# Minibinder mutations against a Micrococcales nuclease family protein

The target was a PD-(D/E)XK nuclease family protein from Micrococcales, possibly a single domain of it.

Target sequence: MPQLKEAFLASEWAWRTPIDVEVAIETVIDGIAVRGRIDAVFGRTDGGVTVVDWKTGPQPSGADAAHRALQVGAYALAYVRLRGLSPDQVDAAFYYARTGTTVRPTLPDEAELIRLLGSIAD

Starting binder: MEEDLAEIKRIGAEFIIEAERKLEEGGSDEDLIRIARRYRRRLRPYKRELRRRRGDGFILDHLHNMVTGDEPSLADIKKILRHVERMEERMER

The two are predicted to dock like this:
Amino acid sequence: MPQLKEAFLASEWAWRTPIDVEVAIETVIDGIAVRGRIDAVFGRTDGGVTVVDWKTGPQPSGADAAHRALQVGAYALAYVRLRGLSPDQVDAAFYYARTGTTVRPTLPDEAELIRLLGSIAD
Amino acid sequence: MEEDLAEIKRIGAEFIIEAERKLEEGGSDEDLIRIARRYRRRLRPYKRELRRRRGDGFILDHLHNMVTGDEPSLADIKKILRHVERMEERMER
Repeated sequence: MPQLKEAFLASEWAWRTPIDVEVAIETVIDGIAVRGRIDAVFGRTDGGVTVVDWKTGPQPSGADAAHRALQVGAYALAYVRLRGLSPDQVDAAFYYARTGTTVRPTLPDEAELIRLLGSIAD
Repeated sequence: MEEDLAEIKRIGAEFIIEAERKLEEGGSDEDLIRIARRYRRRLRPYKRELRRRRGDGFILDHLHNMVTGDEPSLADIKKILRHVERMEERMER
């Protein structure tokens, strides 16, 4: 517990205020149901947003990391459609609380996200 | 400046950690104000930087309140501590 607090206070996230927290996502994208929750959304100075997912476990690698990027990418796409933003106005971050590490994955573009979501839903 | 902001964050983090530790030990509201007075003195040189940073974040706003008033406000102290607690609770889910 104290280690988590120290790491958080050393992170960028402690010193900013999220514009949205615990955002429920329940929508249909190109015929595919997307359900989930975004832990936090922060505003960017350029008017875009960063979708942040808090993680208490170890950082994944390989296919696990790609799968998590797909999931957060789907939530980010749903969020920007809900808010009337374009896909280039969103990025994502994973915050690993045990280490205070922030990772910003490269999200698939919208066409790739829709294709990958279609393959998983089937 | 970025160096000033980094120092503000370091001082603020130390304040939060010390204040929460005091509460866990059974400390009183007066103990919190006493702690806040010490950190207010350390933050006072950064009053102008804190003013420039108004609106950037909840904690920074309330640290600015601490250096602009005659005394630290217990309400501001508790708002800072509650904010950190709520963020931690969300991360532990």

All structures and outcomes here came from computation, and none from experiment.

## Trial 1: R90Y

Binder R90, in helix 5, lay against target V21 and E22 and formed a salt bridge with E22. With tyrosine in its place, predicted binding held steady, and the starting design remained the running best. Y90 touched both residues without the salt bridge, suggesting that a charge was not essential here.

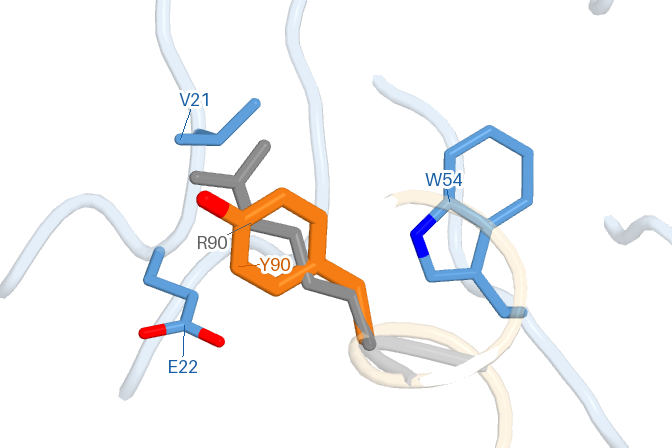
R90Y beside target V21, E22 and W54, with the old side chain gray, the new one orange and the target's residues blue. These views use one predicted model apiece and draw its polar contacts as dashes; the text counts only contacts that most of the models share.

## Trial 2: K9R

Binder K9, in helix 1, rested on target W15. Given arginine, the model expected essentially unaltered binding, so lysine stayed. R9 met the same tryptophan, as might be expected of another long, positively charged side chain.

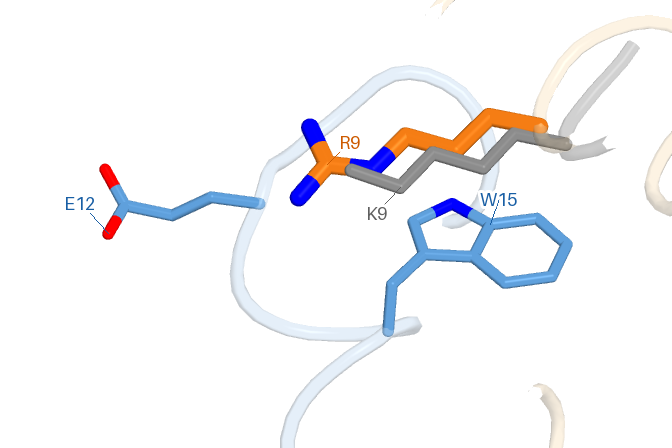
K9R with target E12 and W15.

## Trial 3: I17L and R90L

Binder I17, in helix 1, touched target L9, while binder R90 contacted target V21 and E22. The predicted verdict on the double leucine variant was an improved binder, and it became the running best.

L17 reached target K5 and E6 as well as L9. L90 kept both neighbors but gave up the salt bridge, and binder M87 gained contact with target P18. Broader nonpolar packing may explain the gain, though neither mutation could be credited alone.

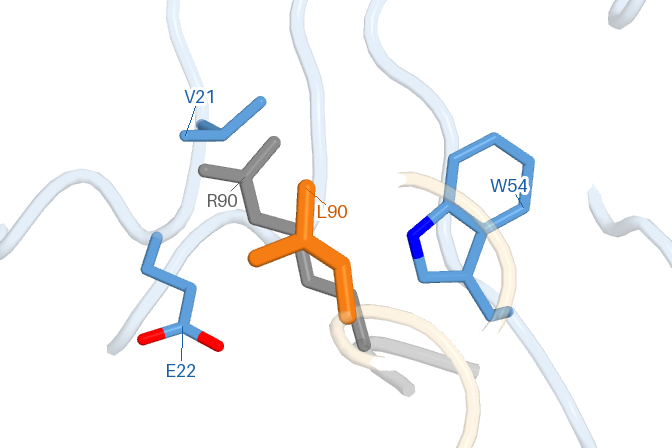
R90L with target V21, E22 and W54.

## Trial 4: E88M

Binder E88, in helix 5, leaned on target K5 and made a salt bridge with it. When methionine was tried, modelled binding rose, and the mutation joined the running best. M88 still touched K5 and added target L4 and F8. Covering these hydrophobic residues with a flexible, nonpolar chain was probably worth more than the lost charge pair.

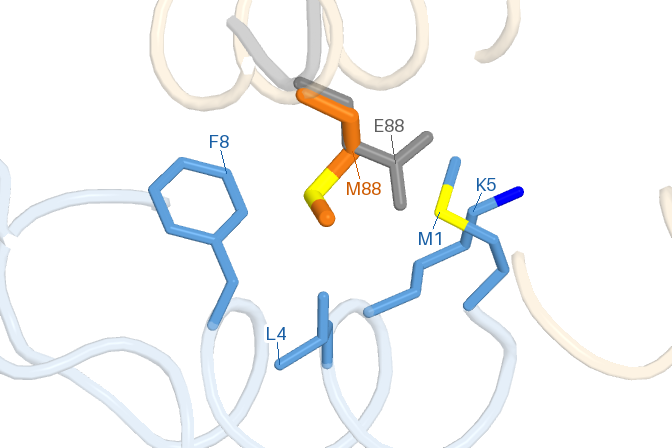
E88M with target M1, L4, K5 and F8.

## Trial 5: E92W

Binder E92, in helix 5, contacted target M1. With tryptophan there, the model expected about the same binding, and glutamate was retained. W92 lay instead against target L4, T56 and A97, while binder R93 came close to the like-charged target R37. Repulsion may have offset the added packing.

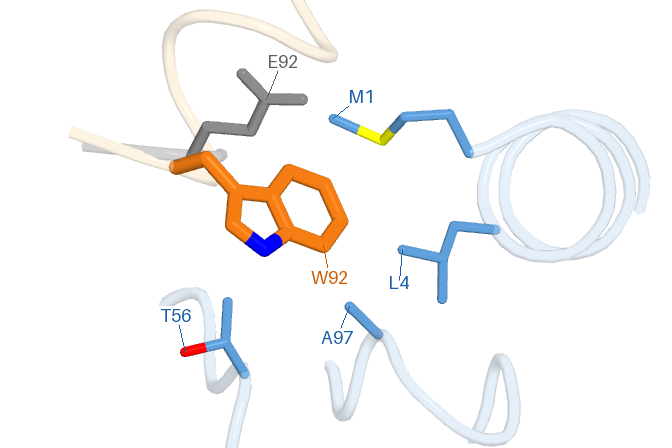
E92W with target M1, L4, T56 and A97.

## Trial 6: M87L

Binder M87, in helix 5, spanned target F8, P18 and W54. The leucine variant was predicted to be an impaired binder and was set aside. L87 touched only F8. Leucine is also hydrophobic, but its shorter, branched chain apparently lacked the reach to cover all three rings.

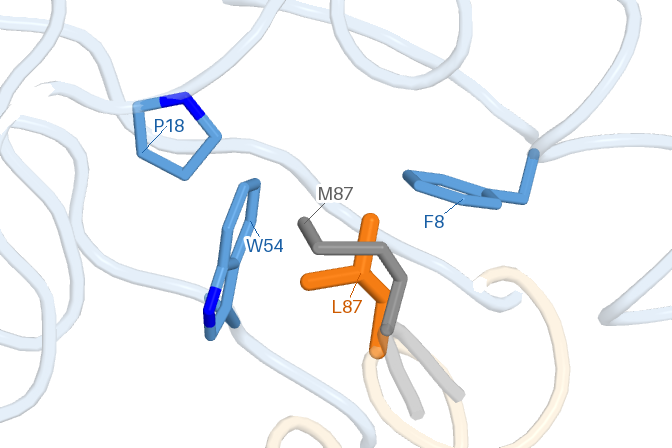
M87L with target F8, P18 and W54.

## Trial 7: M88W

Binder M88 covered target L4, K5 and F8. When tryptophan was tried, predicted binding dropped, so methionine stayed. W88 touched the same residues, but binder V84 lost its contact with target K5. The rigid indole probably disturbed the neighboring packing without gaining a new partner.

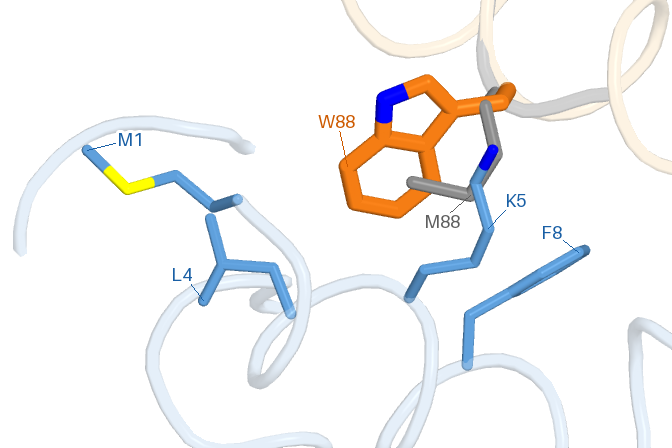
M88W with target M1, L4, K5 and F8.

## Trial 8: E20L and L63W

Binder E20, in helix 1, lay against target K5 and formed a salt bridge with it, while binder L63, in helix 4, only grazed target W15. Given leucine at 20 and tryptophan at 63, the model expected greatly diminished binding, and neither was kept.

L20 still touched K5 without the salt bridge, W63 pressed against W15, and binder V84 lost contact with K5. The missing charge pair or crowding by the tryptophan could have been responsible, but this trial did not separate them.

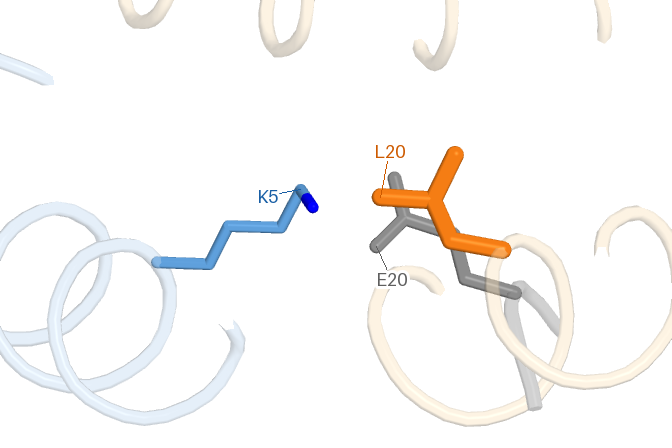
E20L with target K5.

## Trial 9: L17T and F58L

Binder L17 contacted target K5, E6 and L9, and binder F58, in helix 4, made a backbone hydrogen bond to target T17. With threonine at 17 and leucine at 58, the predicted verdict was an equivalent binder, leaving the running best unchanged.

The new threonine only brushed target L9. Binder L58 kept the hydrogen bond, which needs no particular side chain, and added packing against target T17. A loss at one site may have balanced a gain at the other, or both may have mattered little.

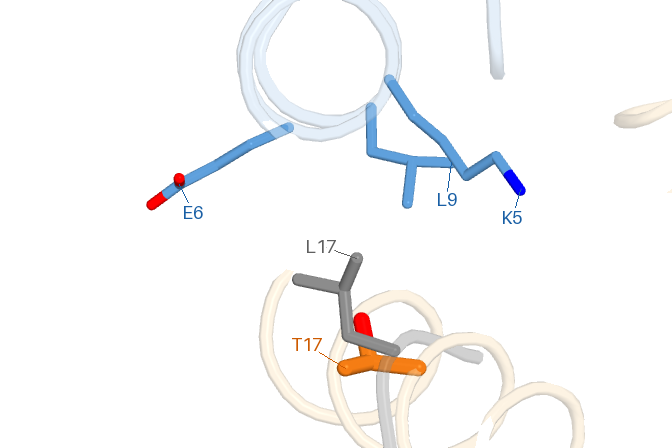
L17T with target K5, E6 and L9.

## Trial 10: M91I

Binder M91, in helix 5, sat against the aromatic target residues F8, W54 and Y95. When isoleucine was tried, computed binding rose, making this variant the running best. I91 kept F8 and W54 but no longer reached Y95, and binder E92 gained contact with target L4. The compact, beta-branched side chain may have let the end of the helix settle more snugly.

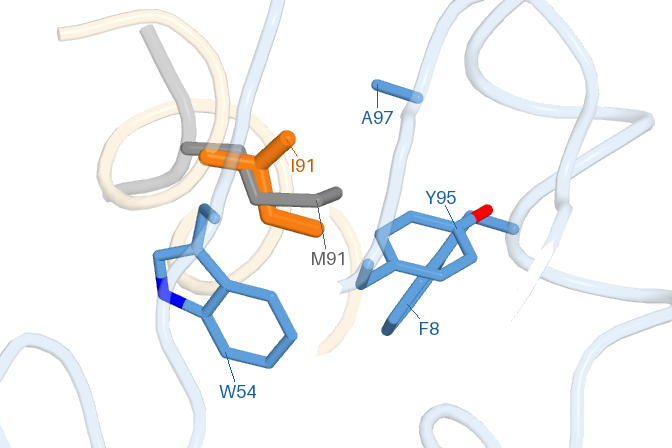
M91I with target F8, W54, Y95 and A97.

## Trial 11: K9R

Binder K9 still rested on target W15 in the running best. Given arginine in this background, the model expected binding to be about unaltered, and lysine was retained. R9 again touched W15, so the two basic residues seemed interchangeable.

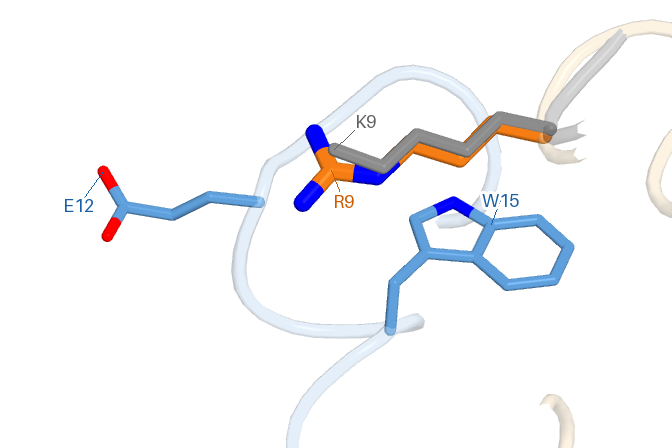
K9R with target E12 and W15.

## Trial 12: I91F

Binder I91 lay against target F8 and W54. The phenylalanine variant was predicted to be a severely impaired binder and was discarded.

F91 added target Y95 and A97, but binder V84 lost target L9, binder M87 lost target P18, and binder L90 lost target V21. Binder R93 also approached the like-charged target R37. The ring was probably too large for the site and shifted helix 5, gaining local contacts at its neighbors' expense.

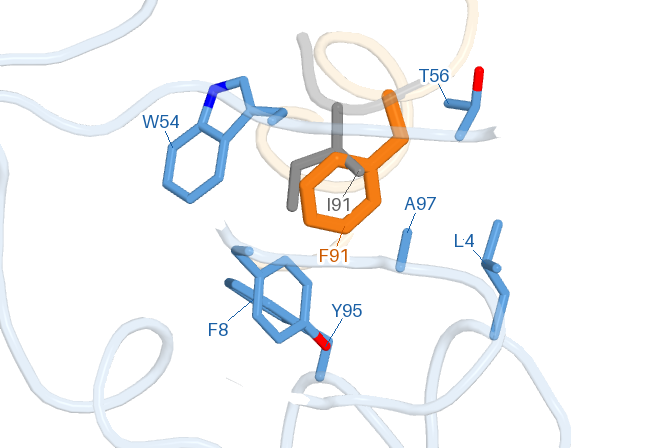
I91F with target L4, F8, W54, T56, Y95 and A97.

## Trial 13: E20R

Binder E20 touched target K5 and paired with its charge. When arginine was tried, modelled binding held steady, and glutamate stayed. R20 placed a positive charge near K5, and the contacts did not explain why this cost so little. The salt bridge appeared dispensable, which pointed toward L63W in trial 8 without establishing it as the cause.

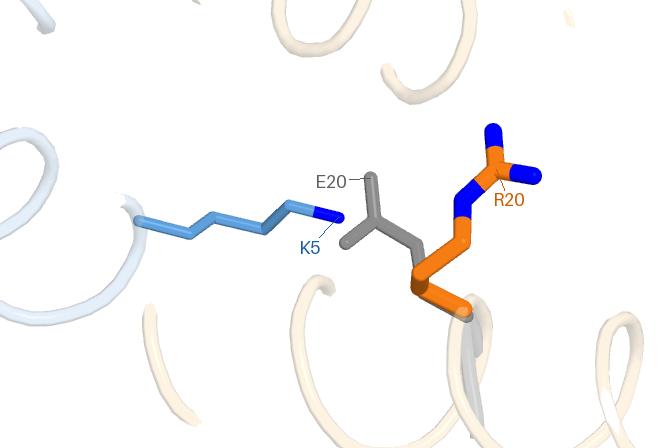
E20R with target K5.

## Trial 14: E85T

Binder E85, in helix 5, had no stable contact with the target. With threonine there, the model expected much the same binding, and the mutation was not adopted. T85 made no lasting contact either, consistent with a position outside the interface.

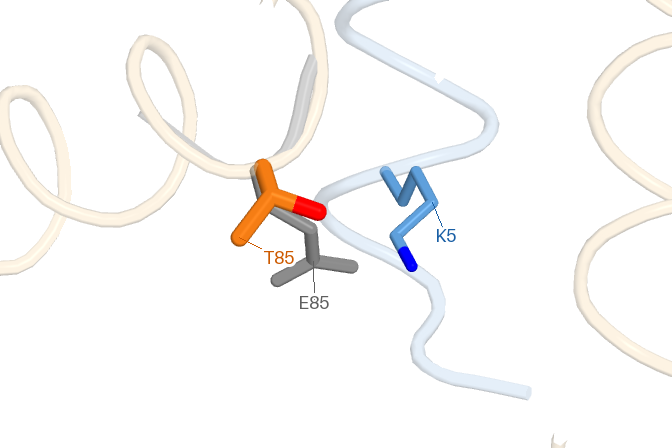
E85T with target K5.

## Trial 15: N65V

Binder N65, in helix 4, made no persistent contact with the target. The predicted verdict on valine was an equivalent binder, so asparagine remained. V65 also stayed clear of the target, and its hydrophobic side chain presumably had no target surface to cover.

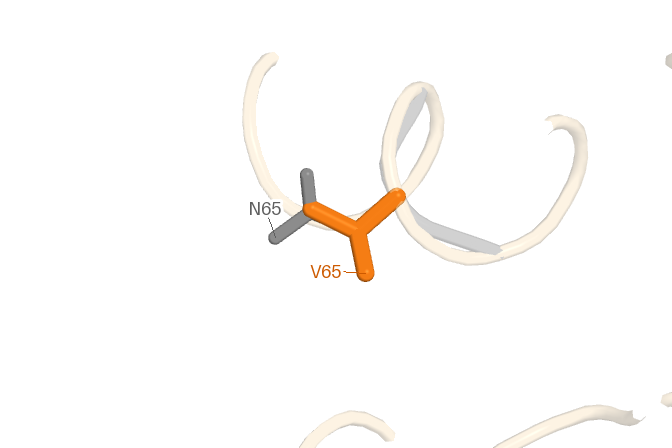
Close-up of N65V, with no target residue near enough to be drawn.

## Trial 16: L60F and I91L

Binder L60, in helix 4, touched target W15, and binder I91 touched target F8 and W54. When phenylalanine at 60 and leucine at 91 were tried together, predicted binding dropped, and neither was carried forward.

F60 stayed on W15, which binder L63 now also contacted. L91 added target Y95, while binder E92 lost target L4. This reversed the contact changes seen with M91I and hinted that side-chain shape mattered at 91, although L60F could also have caused the decline.

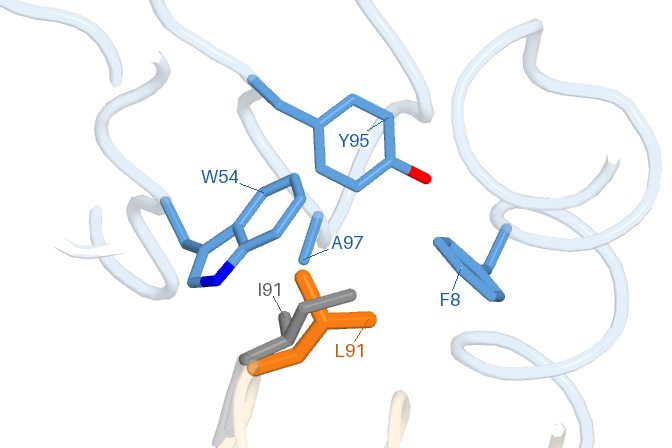
I91L with target F8, W54, Y95 and A97.

## The final design

The best design overall came from trial 10 and carried I17L, E88M, R90L and M91I. It was predicted to bind far better than the starting design, with a confidently modelled interface.

Final binder: MEEDLAEIKRIGAEFILEAERKLEEGGSDEDLIRIARRYRRRLRPYKRELRRRRGDGFILDHLHNMVTGDEPSLADIKKILRHVERMMELIER

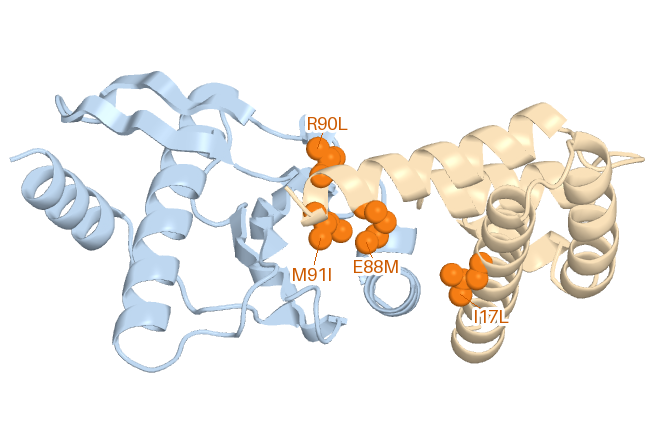
The whole final complex, with the target pale blue, the binder pale orange and the side chains that differ from the start as orange spheres.

## What this target wants

The predictions favored closely fitted, nonpolar side chains along binder helix 5, around target F8 and W54. Methionine suited position 87, where it also reached target P18, and position 88, where it covered target L4, K5 and F8. Compact isoleucine suited position 91. Leucine at 90, against target V21 and E22, was favored together with leucine at 17.

Binder A13, I16, L17 and V84 covered target L9, while binder K9, I59 and L60 met target W15, and binder residue 58 supplied a backbone hydrogen bond to target T17. Most of these were never varied alone, so their requirements remained less certain. Salt bridges from binder positions 20, 88 and 90 appeared expendable, and the substitutions at 9, 65, 85 and 92 made little predicted difference.

The predictions argued against shortening M87 to leucine, placing large aromatics at 88 or 91, and the pairs E20L with L63W and L60F with I91L. They favored side chains that preserved their neighbors' packing over those that merely touched more of the target.